Client: The site I'm interested in has a tyrosine on one of its strands, with loops nearby. It belongs to a META domain-containing protein from Dokdonia sp. Hel1_53.

Target: MGPRFAGYFTITQLGDKTLMTNRPTFNIDNQLRRIQGFAGCNTYNAAFTEGGGKLEIVAPLATKKACADGMDIEQKFTEALPKVNAFTIEKNILILFDKERNVLLKAKPTDI

Starting minibinder: DERARRRRALRALDRILSVMRKRLYEQLDRAAARGDSDEMERVSRALDAVQRLMFRVERELDQ

The predicted pose of the binder on its target:
Amino acid sequence: MGPRFAGYFTITQLGDKTLMTNRPTFNIDNQLRRIQGFAGCNTYNAAFTEGGGKLEIVAPLATKKACADGMDIEQKFTEALPKVNAFTIEKNILILFDKERNVLLKAKPTDI
Amino acid sequence: DERARRRRALRALDRILSVMRKRLYEQLDRAAARGDSDEMERVSRALDAVQRLMFRVERELDQ
Repeated sequence: MGPRFAGYFTITQLGDKTLMTNRPTFNIDNQLRRIQGFAGCNTYNAAFTEGGGKLEIVAPLATKKACADGMDIEQKFTEALPKVNAFTIEKNILILFDKERNVLLKAKPTDI
Repeated sequence: DERARRRRALRALDRILSVMRKRLYEQLDRAAARGDSDEMERVSRALDAVQRLMFRVERELDQ
């Protein structure tokens, strides 16, 4: 039985791109089965289901403001969410996978 | 014992913060149902604050 989908993470890699700015976050409440965070410009929230390392992000919703930067990161992050099929957390690194086991993103624990 | 009292206080705070987070998610859902993006943002900022505090409390409990 692996770790639960839980914790506070900041994305460092989205697809094959390393992120240095406007990094999305995951604030994961496994009791409520809810996620909330920063998507690059807007804040977002979603529900999720998980079991046996499988993961589905359910009904993501975001605020609707425009920003001078971060919109491209937000678009890519938002497009990745419905593809999520599985996760791992090993040595405090979160990795999300699609149904074909391609890496969608990697995240490290949020500092502070 | 002081260590035991401190840990009890931290666990009590964690329970309070968990209740606040649940209520904030309920507020977030109501704002979303109304299409109230400004309220969604205000509630999201409050959720961020609560979660930062929970993170600190959890770290203190891990000592």

Consultant: That tyrosine is target Y8, and the binder meets the site with two helices. Every structure and binding outcome here is computed, not measured.

Client: Binder Q51 packs on target Y8 and N27 and hydrogen-bonds to Q36. Is Q51L bad news for binding?

Consultant: Yes, predicted binding suffers. Leucine keeps only N27, and binder D48 also loses its bond to target Q36. Those lost polar links probably matter in this pose.

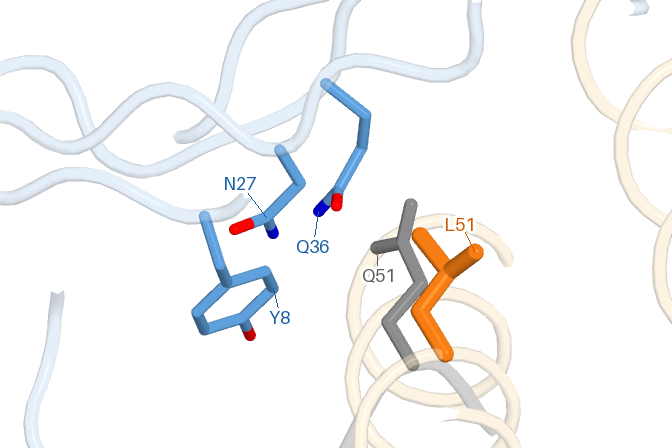
Q51L by target Y8, N27 and Q36, with the old side chain gray, the new one orange and target residues blue. The close-ups each come from a single predicted structure, whose polar contacts are dashed; only those that persist from model to model count as bonds in the text.

Client: Binder A32 grazes target L61. After A32S, does binding go down?

Consultant: No, it stays about level in the model. Serine only brushes target N45 and L61, apparently gaining nothing from its hydroxyl. The starting design remains the incumbent.

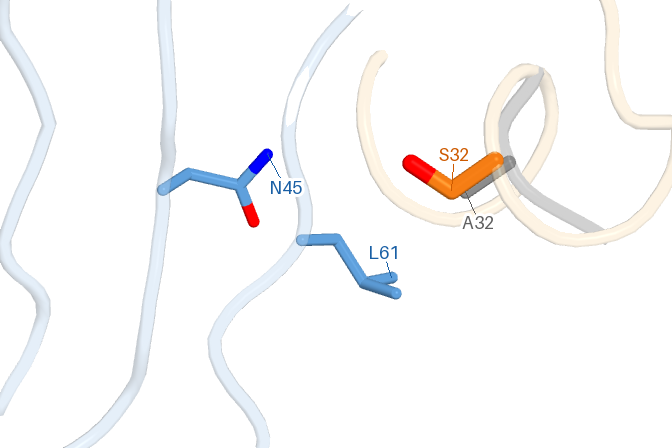
A32S near target N45 and L61.

Client: Binder Y25 rests on target L32, R34 and Q36. Before I order Y25W, does it hurt?

Consultant: Yes, binding is expected to weaken. Tryptophan keeps those partners and adds target I35 and N45, so the contacts don't explain the decline.

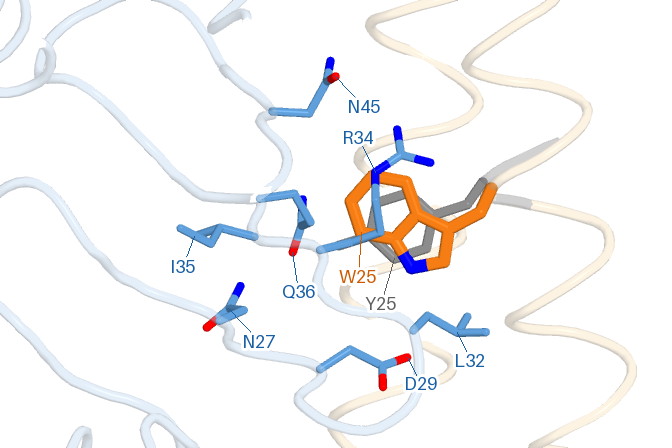
Y25W with target L32, R34, I35, Q36 and N45.

Client: Binder L28 packs on target N45, while binder D29 and E41 form salt bridges with target R34 and K65. Does L28V/D29N/E41A favor binding?

Consultant: The prediction strongly disfavors it, and no reliable pose emerges. Removing acids that pair with target charges could be responsible, but the changes can't be separated.

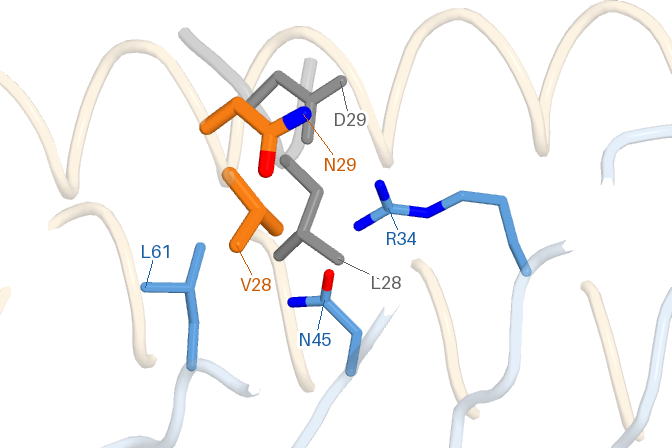
D29N and L28V near target R34, N45 and L61.

Client: Binder L47 lies against target Q36. Any benefit from L47I?

Consultant: None, it's a large predicted liability. Isoleucine still reaches Q36, but binder Y25 loses that residue and binder S44 loses target T43. Branching next to the helix backbone may disturb the fit.

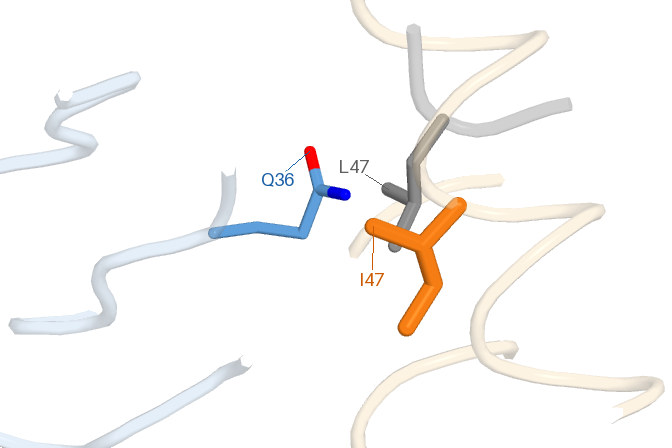
L47I beside target Q36.

Client: Binder S37 hardly reaches target T63 and K64. Is binding diminished with S37D?

Consultant: No, the model has it enhanced. Aspartate packs on T63 and hydrogen-bonds to the K64 backbone, plausibly securing this lysine-rich loop. This design becomes the incumbent.

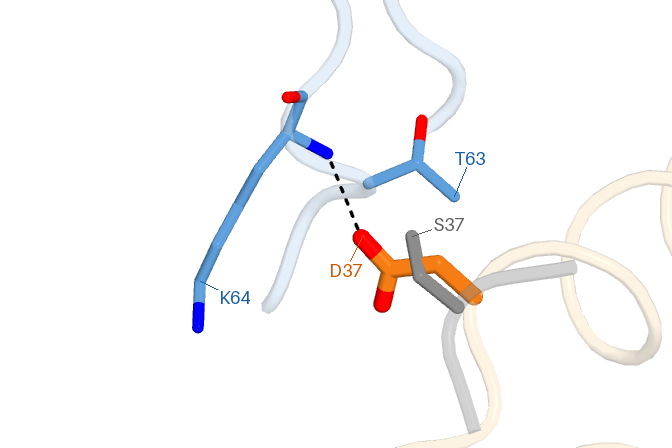
S37D with target T63 and K64.

Client: Binder F55 sits on target Y8 and I112. Is F55Y bad news?

Consultant: No, good news: predicted binding rises. Tyrosine keeps both, packs on target T110 and hydrogen-bonds to its backbone. The hydroxyl seems to add an anchor without sacrificing ring packing. F55Y joins S37D in the incumbent.

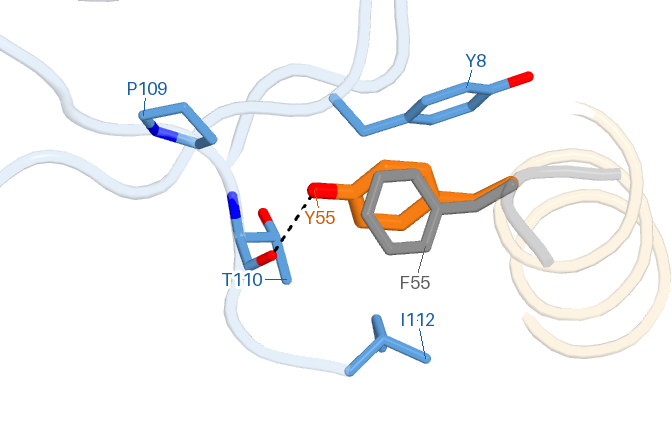
F55Y among target Y8, T110 and I112.

Client: Binder Y25 now bonds to the target Q36 backbone, besides its earlier packing. Does binding drop after Y25L?

Consultant: Yes, steeply, in the model. Leucine retains only target R34, and binder M40 leaves target L61. Since tryptophan also fell short, tyrosine's particular shape and hydroxyl probably suit this spot.

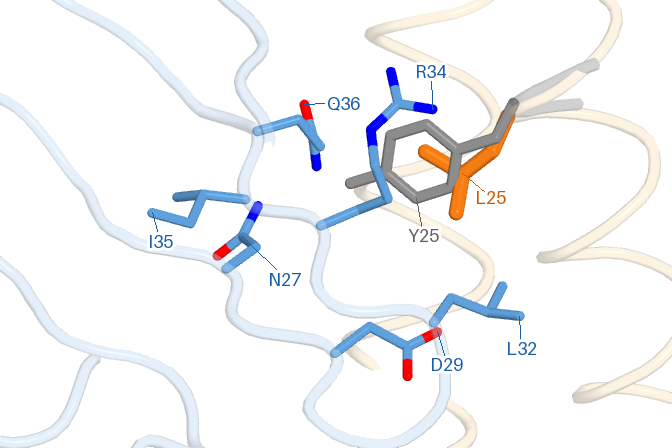
Y25L near target L32, R34 and Q36.

Client: Binder E26 has no lasting target contact, Q51 touches target N27 and bonds to Q36, and M54 skims target Y8. Would E26A/Q51L/M54H hurt?

Consultant: No, it's predicted to help, and the incumbent takes all three changes. The pose shifts: L51 packs on target Y8, N27 and D29, H54 meets target Q31, and A26 stays uninvolved. Binder D14 and R21 gain bonds to Q31, while binder Y25 lets go of Q36. Q51L alone hurt earlier, so its value probably depends on its surroundings; no single change can claim this gain.

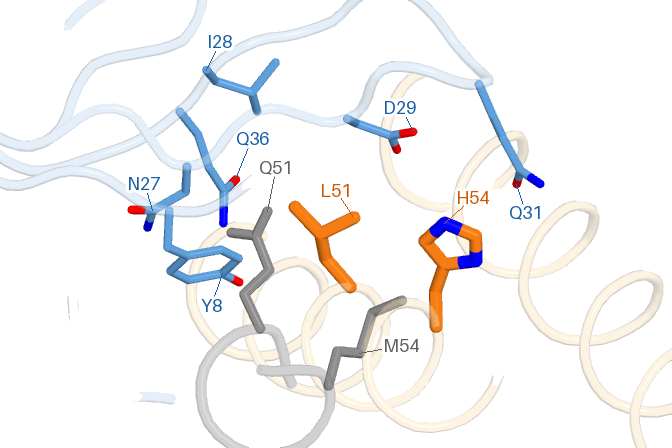
Q51L and M54H with target Y8, N27, D29 and Q31.

Client: With binder L51 on target Y8, N27 and D29, does L51F favor or disfavor binding?

Consultant: It heavily disfavors modeled binding. The ring adds target G7 and I28, but binder R21 loses target L32 and binder M40 loses target A62. Its bulk may displace the helices.

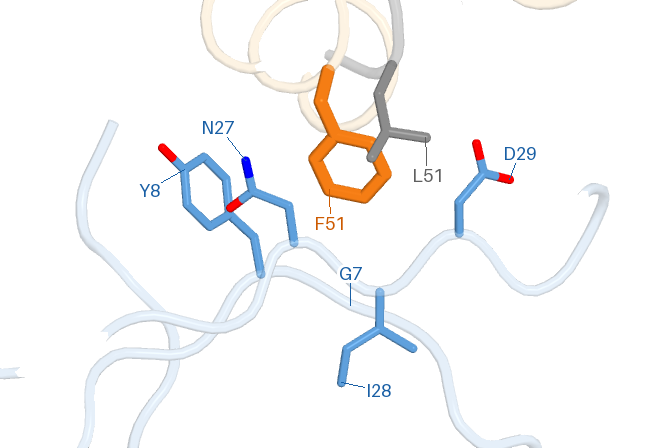
L51F with target G7, Y8, N27, I28 and D29.

Client: Binder E58 forms a salt bridge with target R4. Any benefit from E58Y?

Consultant: None, the predicted loss is large. Tyrosine finds no stable partner, and binder D14 and R21 release target Q31. The charge pair likely steadies this pose.

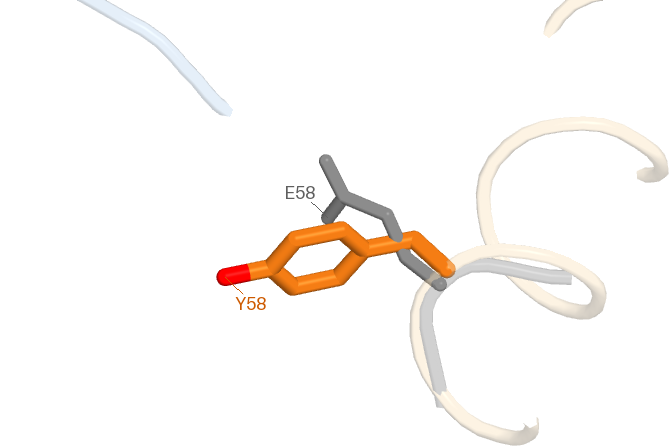
E58Y, with the old binder overlaid on the new pose and no target residue close enough to draw.

Client: Binder Y55 now packs on target A6, G7, Y8 and I112, bonding to the G7 and I28 backbones. Is binding diminished with Y55M?

Consultant: Yes, greatly, by prediction. Methionine touches target Y8, T110 and I112 but makes neither bond. As with phenylalanine, the missing hydroxyl is a likely cost.

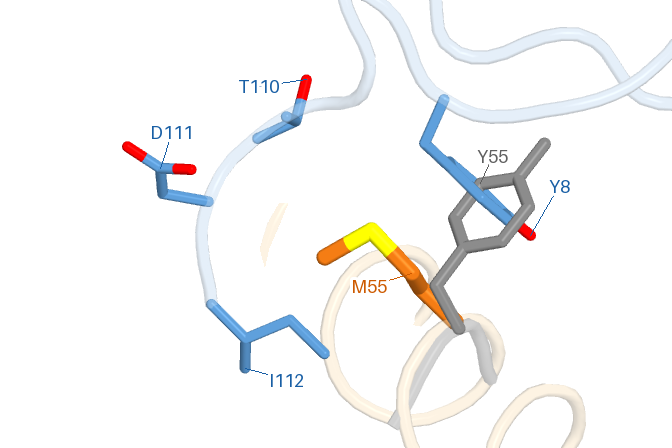
Y55M by target Y8, T110 and I112, with the old binder overlaid on the new pose.

Client: Binder D14 bonds to target Q31, L47 just brushes target Q36 and N45, and L51 sits on target Y8, N27 and D29. Is D14H/L47K/L51F bad news?

Consultant: Yes, predicted binding collapses, with no dependable pose to inspect. L51F was damaging alone and may be enough; the other changes remain untested individually.

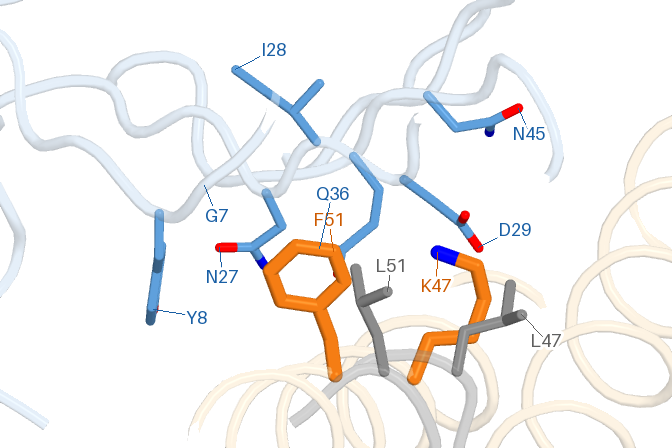
L51F and L47K near target Y8, N27, Q36 and N45.

Client: Binder L28 contacts target N45, M40 contacts target A62 and T63, and R56 has no regular partner. Does binding fall after L28V/M40R/R56F?

Consultant: Yes, the computed fall is sharp. V28 keeps N45, R40 packs on target L61 and T63 and bonds to the A62 backbone, and F56 reaches target I112. However, binder D14 loses target Q31 and binder Y25 loses target D29. Those losses may outweigh the gains, though which change causes them is unclear.

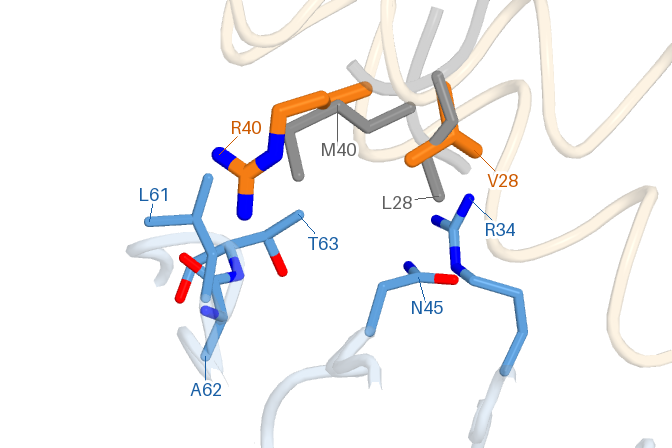
M40R and L28V with target N45, L61, A62 and T63.

Client: Binder H54 leans on target Q31. Should I expect H54T to hurt?

Consultant: Yes, modeled binding suffers. Threonine holds no consistent contact, and binder D14's bond to Q31 goes too. It is probably too short to reach that loop.

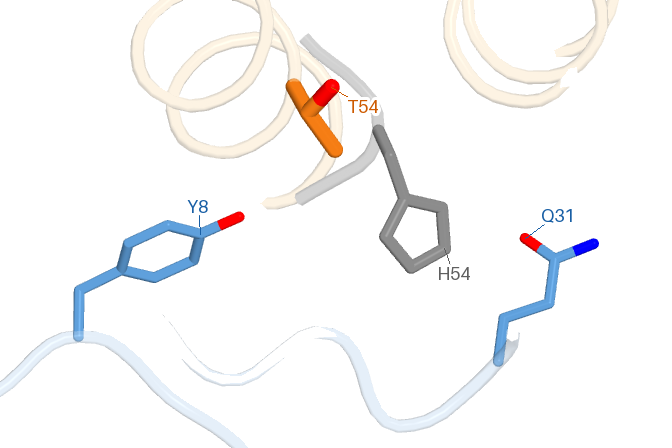
H54T near target Y8 and Q31.

Client: Back to binder L51, against target Y8, N27 and D29. Does L51N favor binding?

Consultant: It is strongly disfavored in the prediction. Asparagine packs on and bonds to Y8 but gives up N27 and D29. Taken with phenylalanine, that suggests this pose wants a medium-sized nonpolar side chain.

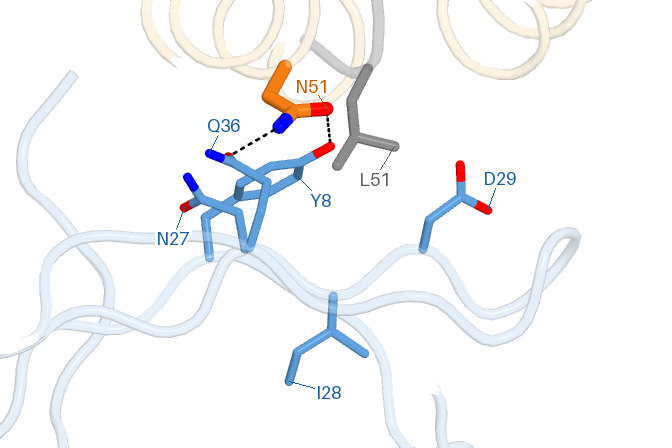
L51N with target Y8, N27 and D29.

Client: Binder R52 lies along target Y8 and I112. Any benefit from R52F?

Consultant: None, it's a predicted liability. F52 keeps I112 but trades packing on Y8 for a backbone hydrogen bond, while binder D37 and M40 lose target T63. Arginine's flexible chain may fit better than a rigid ring.

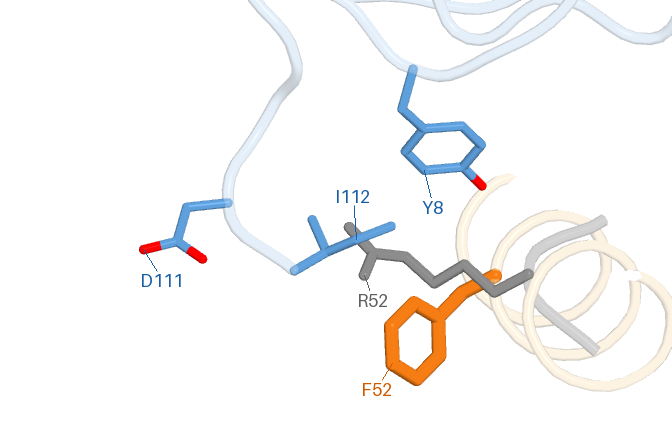
R52F beside target Y8 and I112.

Client: Binder R59 only skirts target I112. Is binding diminished with R59K?

Consultant: Yes, the model shows a large drop. Lysine has no persistent contact, and binder Y55 loses target A6. Such small differences don't account for the size of the effect.

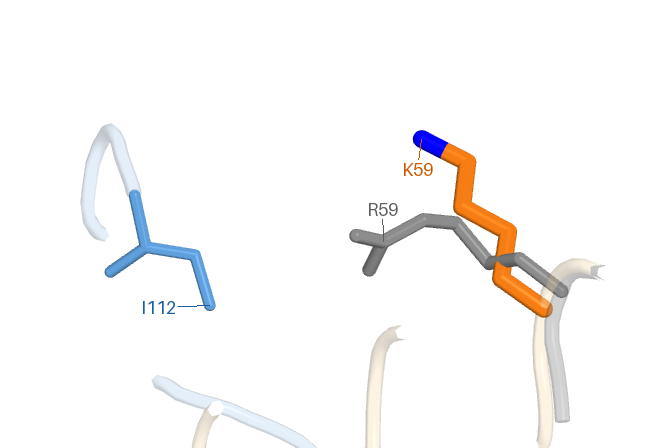
R59K near target I112.

Client: Which design comes out best overall?

Consultant: The one carrying E26A/S37D/Q51L/M54H/F55Y. It is predicted to bind far better than the start, with a confidently modeled interface.

Final sequence: DERARRRRALRALDRILSVMRKRLYAQLDRAAARGDDDEMERVSRALDAVLRLHYRVERELDQ

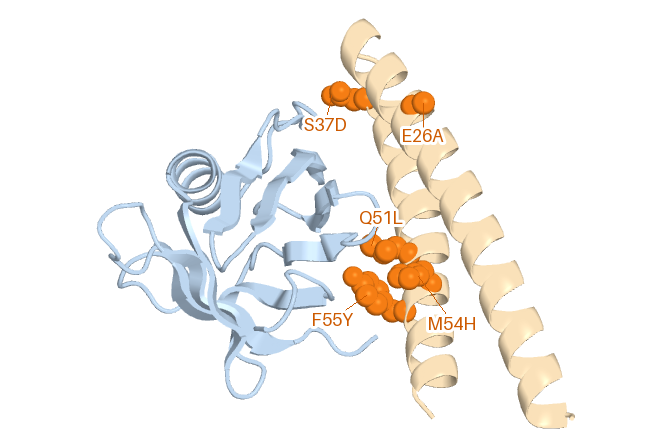
The final complex, with the target pale blue, the binder pale orange and side chains that differ from the start as orange spheres.

Client: So what does this target want from a binder?

Consultant: Around target Y8, the predictions favor tyrosine at binder 55, combining ring packing with bonds to target backbone, arginine at 52 and, in the shifted pose, leucine at 51. Target Q31 is held by binder H54 and the polar D14 and R21. Binder 25 does best as tyrosine, lying across target D29, L32 and R34.

Acids suit the target's basic patches: binder E58 pairs with target R4, binder D29 pairs with target R34, and binder D37 bonds to the target K64 backbone.

The predictions argue against phenylalanine or asparagine at binder 51, phenylalanine at 52, threonine at 54, methionine at 55, tyrosine at 58, and leucine or tryptophan at 25. Even the conservative L47I and R59K fare badly, and extra contacts at one position often come with losses elsewhere.